# Side-chain edits to a minibinder against a Thiothrix death-on-curing toxin

## The starting design

The starting design was a helical minibinder of 90 residues, directed at a death-on-curing family toxin from a type II toxin-antitoxin system of Thiothrix.

Target sequence: MMEFVLLTVEDVEYLHEQVLYPGELVGFAGDKSLAGVLARVENRLAYGLLSDVFELAATYAVVLAVGHVFNDGNKRTAFAAMNISLVLNGIEPTFDVMEAADLMVKAAQGHMDEPALAEWLRQQVYPTA

Starting binder sequence: RRRRRRRRRRRRKLEITIALAIAFGVIVYRRFARSEDEEEILDALRRALVALRSFARFLDDDDEDWEEIDEELQELLKAIREAIREARRQ

Predicted structure:
Amino acid sequence: MMEFVLLTVEDVEYLHEQVLYPGELVGFAGDKSLAGVLARVENRLAYGLLSDVFELAATYAVVLAVGHVFNDGNKRTAFAAMNISLVLNGIEPTFDVMEAADLMVKAAQGHMDEPALAEWLRQQVYPTA
Amino acid sequence: RRRRRRRRRRRRKLEITIALAIAFGVIVYRRFARSEDEEEILDALRRALVALRSFARFLDDDDEDWEEIDEELQELLKAIREAIREARRQ
């Protein structure tokens, strides 16, 4: 089993608090559970469904953006979590930011899945030789 | 009125970027505080700064706002590089 540095609930809550504009609401939307959303990431890892750090980062991005866990700042939190998960696992996130943002929106709408986002991230950081 | 709103949004984006920089630094430090050597920590912080620049650009779709944010990030990068050089000199 590969060992990845994972984000905790506390990490993601901390990120969420920092990305809010004044007037936006801190905290969880309705009955949403951040621990439950992050457990999905841990489950995929435990079942061998994540083969590298790019798949891990893409999974964080999608589950946080789609999950609508927070009142505000869901996409911003997802983008921050994606980036820091790459950093913690030794990757310099060198990708076209506007294109990445567009792909995250498509993924959150169900128009692009986590494996496709992961492959794109992988190609940005390690262009095919 | 519109100019006032733009200036407030730009200051808010800068404030968010700084707040996130602190959060990235804390998260990185907590994971690497007991790791092997100082150079690994500094490399992780450098990667975190790249991620921060990525995030700041993600917030901004106006070229003028990006230029000011980019200038602040470049100053931060200079300070981090100098800190790395000082750490190496001992």

All structures were predicted, and every change in binding was computed from them rather than measured.

The binder's first helix laid Ile16, Leu20, Ala23, Phe24 and Ile27 across a largely nonpolar target surface that included Tyr14, Leu15, Val19, Ala80, Ile84 and Leu88. Binder Arg31 formed a salt bridge with target Asp11. The second helix ran from Arg47, beside target Val87, to Phe55 and Phe58, both against target Arg76. Each variant was built on and compared with the parent, the best design at that point.

## A23V

A23V left predicted binding about the same and was not kept. Binder Ala23, in the first helix, rested on target Tyr14; valine did likewise and also reached Gln18. Binder Val26 lost touch with Tyr14, however, so the extra bulk may simply have redistributed the packing.

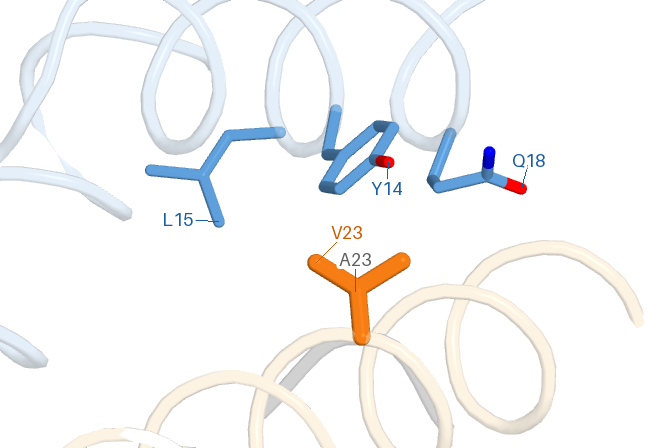
A23V beside target Tyr14, Leu15 and Gln18, with the old side chain gray, the new one orange and target residues blue. Here and below, any dashes link polar atoms that lie close in one sampled model; a bond that most other predictions lack is treated as absent in the text.

## V26M + A51V

V26M + A51V was predicted to impair binding and was discarded. In the parent, binder Val26 lay against target Tyr14, and Ala51 of the second helix against target Asn83. The variant could not be placed reliably, so its contacts were unknown. Either larger side chain might have crowded the interface.

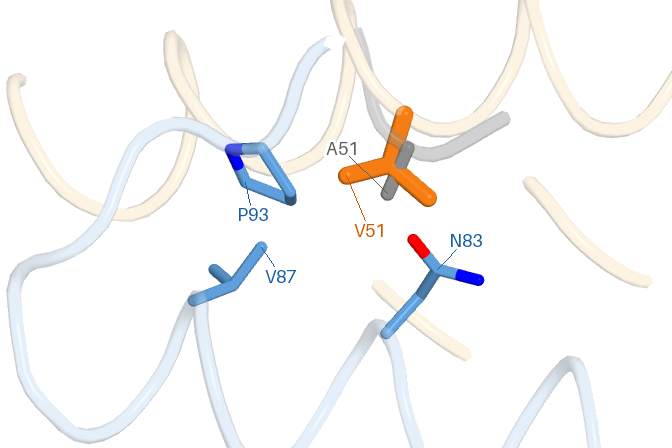
A51V with target Asn83, Val87 and Pro93.

## V28I

With V28I the modelled interface improved, and this variant became the parent. Both valine and isoleucine at this first-helix position only grazed target Ile84, Val87 and Leu88. Elsewhere, binder Phe58 gained target Lys75 while binder Phe24 lost target Ala80. The contacts did not explain the gain, although an added methylene might have settled the helix against this nonpolar patch.

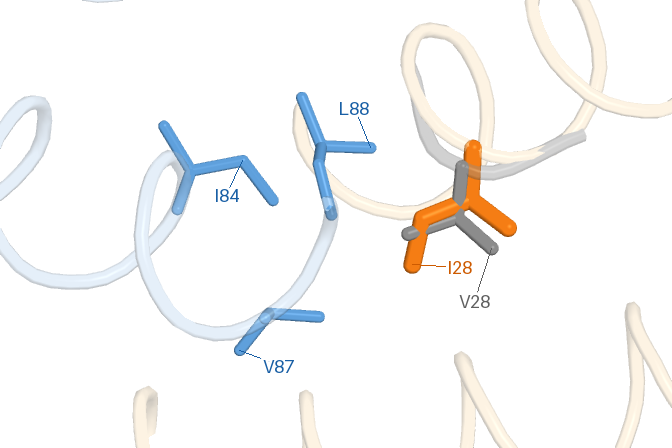
V28I with target Ile84, Val87 and Leu88.

## A19Y + I22V

A19Y + I22V made no clear difference to predicted affinity, and the parent stood. In the binder's first helix, Tyr19 met target Gln18 just as alanine had, and Val22 remained as marginal to target Tyr14 as isoleucine. The aromatic ring found no new partner, suggesting that this edge offered room but little reward.

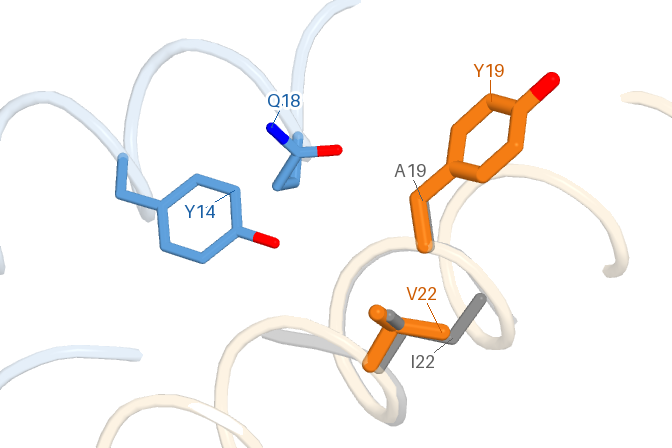
A19Y + I22V with target Tyr14 and Gln18.

## R12K + F58V

R12K + F58V came out behind in the prediction and was dropped. Binder Lys12 preserved arginine's contacts with target Tyr21 and Pro22. In the second helix, Phe58 had spanned target Lys75, Arg76, Phe79 and Ala101, whereas valine reached only Phe79 and Val97. Loss of the broad ring was the likelier cause, though neither edit was tested alone.

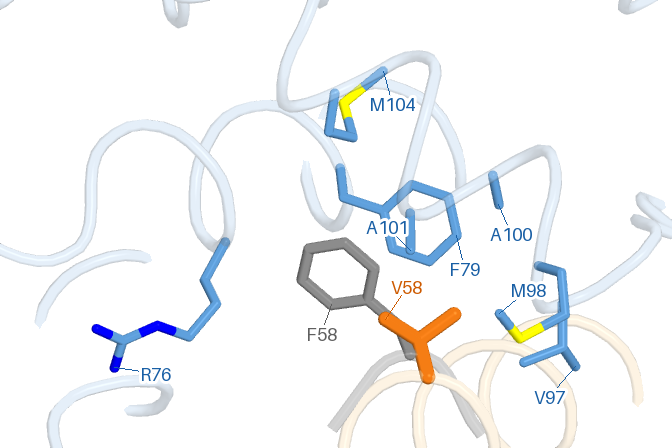
F58V among target residues including Arg76, Phe79, Val97 and Ala101.

## A23L + I28T

The modelled interface deteriorated sharply with A23L + I28T, and neither edit was retained. Binder Ala23 had faced target Tyr14, and binder Ile28 had bordered target Ile84, Val87 and Leu88. No dependable arrangement emerged for the variant. Leucine may have exceeded the space that accepted valine, or threonine's hydroxyl may have suited its nonpolar surroundings poorly.

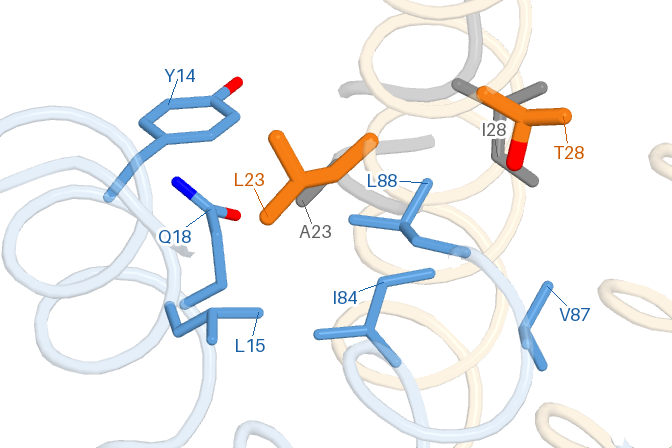
A23L + I28T with target Tyr14, Leu15, Gln18, Ile84, Val87 and Leu88.

## R57M

Predicted affinity was essentially unchanged by R57M, which was not adopted. Methionine leaned on target Val97 from the second helix as arginine had, suggesting that the contact needed an aliphatic chain more than a charge. Binder Phe55 lost target Ala80 and binder Phe58 lost target Lys75, without evident cost.

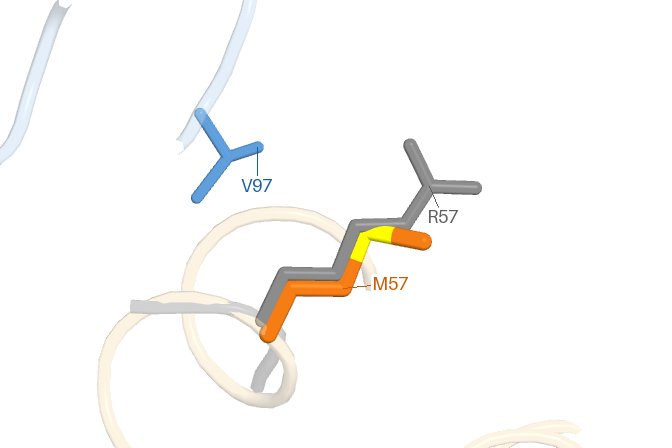
R57M with target Val97.

## R30Q + A51D

R30Q + A51D fell far behind the parent in the prediction and was set aside. Binder Arg30 had formed a salt bridge with target Glu10, which neutral glutamine could not reproduce. Aspartate put a charge where binder Ala51 had fitted against target Asn83, plausibly an expensive place to shed water. The variant's placement was too uncertain to test either explanation.

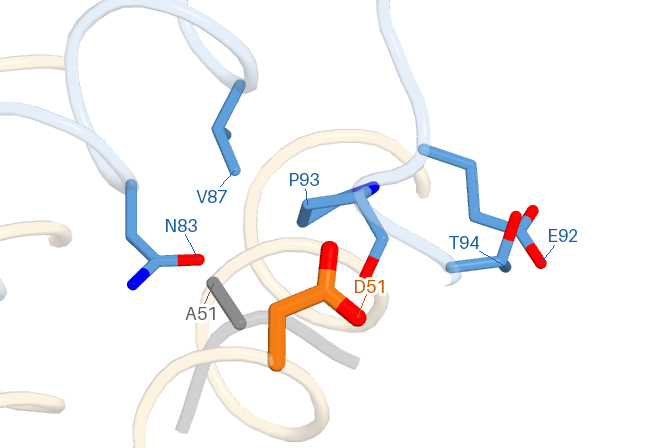
A51D laid onto the parent's pose, with target Asn83, Val87, Glu92, Pro93 and Thr94.

## I28M

I28M decreased predicted affinity, so isoleucine stayed. Like its predecessor, binder Met28 merely brushed target Ile84, Val87 and Leu88, and the contacts offered no explanation. Taken with the earlier variants, the result suggested a preference for a branched, wholly nonpolar side chain slightly larger than valine.

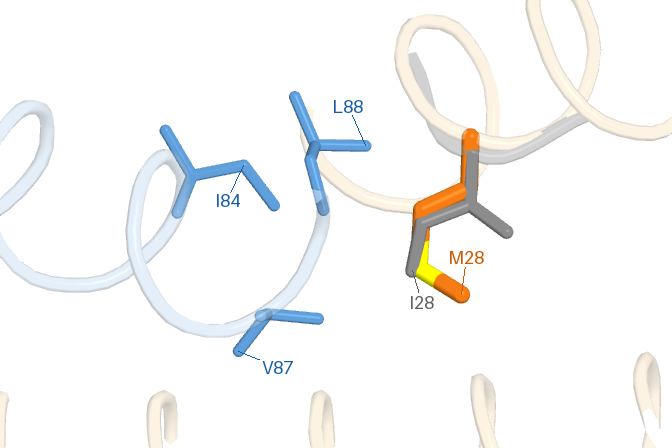
I28M with target Ile84, Val87 and Leu88.

## A51V + F55H

A51V + F55H was predicted to impair binding severely and was not carried forward. Binder Val51 added target Val87 and Pro93 to alanine's contact with Asn83, but neighboring binder Val50 lost Pro93. Binder His55 kept target Phe79 and Ala80 and hydrogen-bonded to Asn83, while giving up phenylalanine's contacts with Val19 and Arg76.

The smaller, more polar ring probably covered this surface less well. Yet every variant that enlarged Ala51 had fared worse, always with a second edit, so crowding there was also plausible.

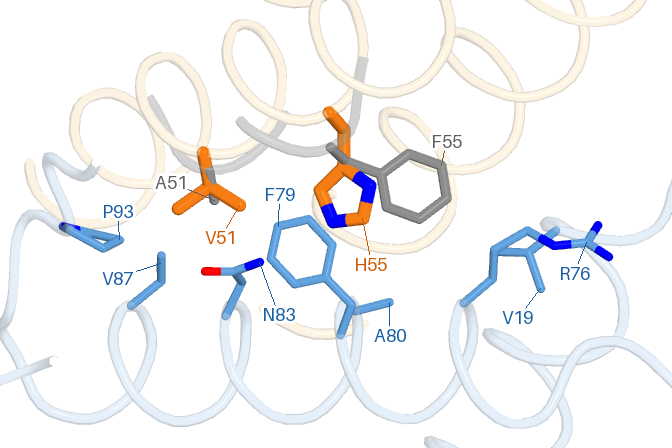
A51V + F55H with target Val19, Arg76, Phe79, Ala80, Asn83, Val87 and Pro93.

## R31H

R31H came out level in the prediction, and the parent was retained. In the first helix, binder Arg31 had touched target Val5 and Leu88, hydrogen-bonded to the Leu6 backbone and formed a salt bridge with Asp11. Histidine kept the nonpolar contacts and hydrogen-bonded to Asp11, but lost the backbone bond. A full positive charge therefore seemed dispensable.

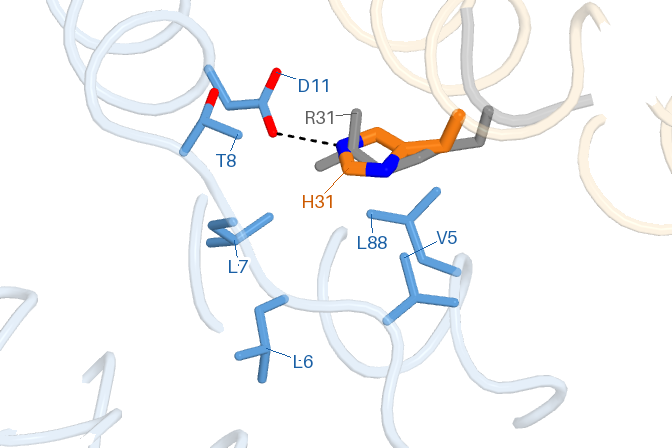
R31H with target residues including Val5, Leu6, Asp11 and Leu88.

## L59E

L59E had no appreciable effect on predicted binding and was not kept. Late in the second helix, glutamate preserved leucine's contact with target Arg76 and added a salt bridge to it, while binder Ser54 gained target Phe79. The cost of desolvating the charges may have offset their attraction.

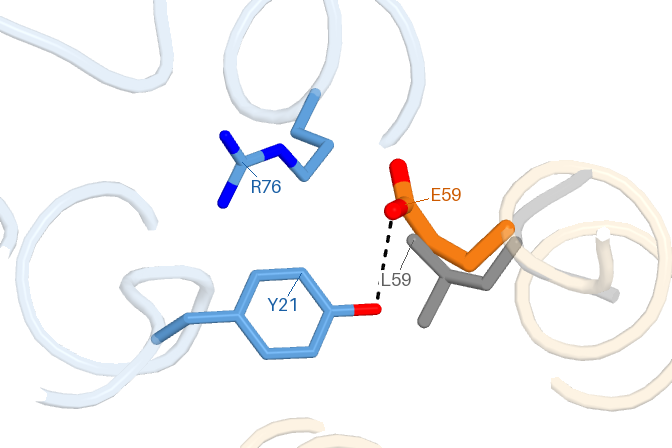
L59E with target Tyr21 and Arg76.

## D61P

Predicted affinity increased with D61P, which joined V28I in the parent. Binder Asp61, in the loop after the second helix, had no persistent partner on the target, whereas proline lay against target Met98. Its ring probably supplied a nonpolar surface and may have stiffened the loop. Binder Ser54 also gained target Phe79, while binder Arg12 and Phe55 lost target Tyr21 and Ala80, respectively.

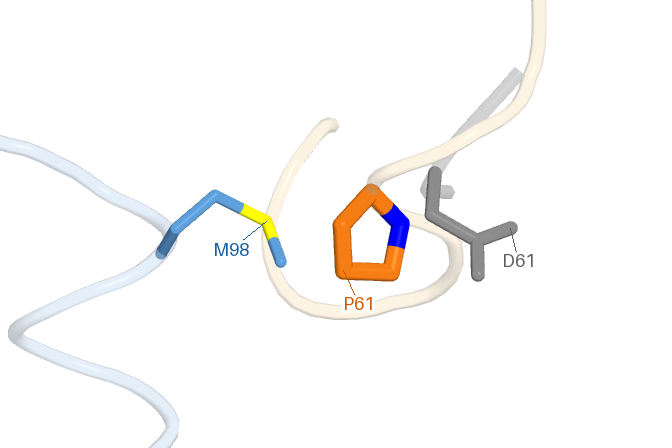
D61P with target Met98.

## R31K + S54N

R31K + S54N was predicted to improve binding, and both edits were carried forward. Binder Lys31 reproduced arginine's contacts, including the bonds to target Leu6 and Asp11. In the second helix, Ser54 had touched only target Phe79; asparagine also reached Phe95 and Val97 and hydrogen-bonded to Asn83 and the Pro93 backbone. Binder Arg30 paired with target Glu10, and binder Phe55 traded target Phe79 for Ala80.

An amide able to satisfy both polar groups made Asn54 the likelier source of the gain, but no variant isolated it.

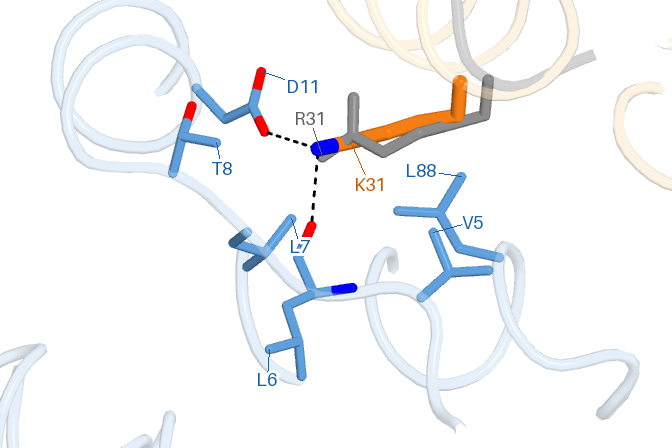
R31K with target residues including Val5, Leu6, Asp11 and Leu88.

## K78Q

K78Q left the modelled interface about as favorable as before and was not adopted. Neither lysine nor glutamine at this position in the binder's third helix made lasting contact with the target, consistent with the charge mattering little.

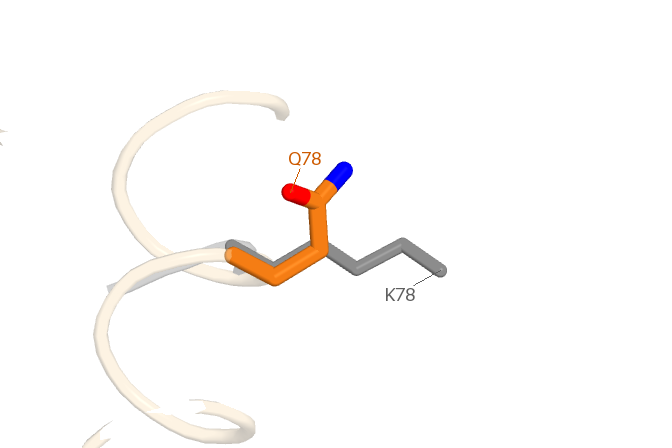
K78Q, with no target residue close enough to be drawn.

## L59I

With L59I, predicted affinity held steady, and leucine was retained. Binder Ile59 lay against target Arg76 as leucine had, and binder Leu20 picked up target Val19. Since glutamate had been equally tolerated, position 59 appeared undemanding.

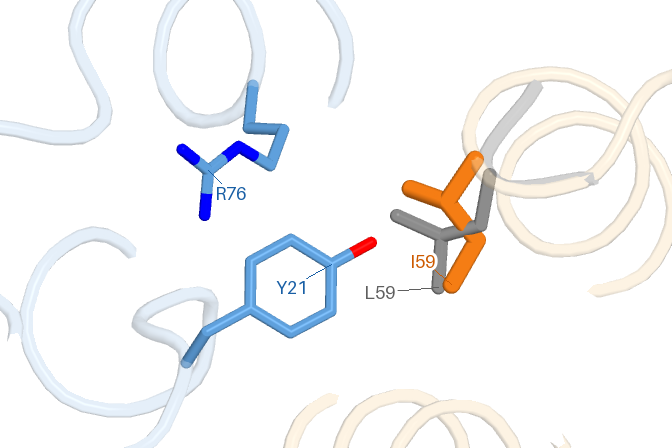
L59I with target Tyr21 and Arg76.

## The final design and the target's preferences

The best design carried V28I + R31K + S54N + D61P. It came out far ahead of the start in the prediction, with a confidently modelled interface.

Final binder sequence: RRRRRRRRRRRRKLEITIALAIAFGVIIYRKFARSEDEEEILDALRRALVALRNFARFLDPDDEDWEEIDEELQELLKAIREAIREARRQ

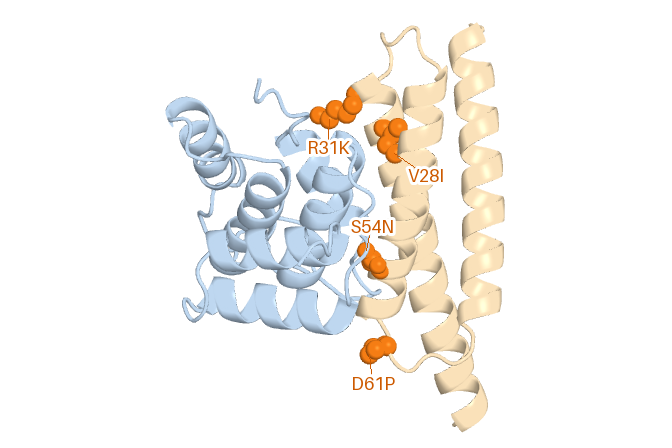
The final complex, with the target pale blue, the binder pale orange and side chains that differ from the start as orange spheres.

Along the binder's first helix, the predictions favored a nonpolar face. Ile16, Leu20, Phe24 and Ile27, never themselves edited, covered the target from Val19 and Tyr21 to Leu88. Isoleucine was preferred at binder position 28, and alanine or valine sufficed at 23. Position 31 accepted arginine, lysine or histidine, each able to bond to target Asp11, and binder Arg30 complemented target Glu10.

On the second helix, beyond the unedited Arg47, the predictions favored a small residue at 51, an amide at 54 facing target Asn83 and the Pro93 backbone, and phenylalanines at 55 and 58 beside target Arg76. These preferences all rested on paired edits. Proline at binder position 61, against target Met98, was favored on its own.

The changes to avoid were methionine at binder position 28 and, less certainly, threonine there, leucine at 23, methionine at 26, glutamine at 30, bulk or charge at 51, and smaller replacements for Phe55 or Phe58. The edits tried at 19, 22, 57, 59 and 78 brought no predicted advantage, even when one added a salt bridge.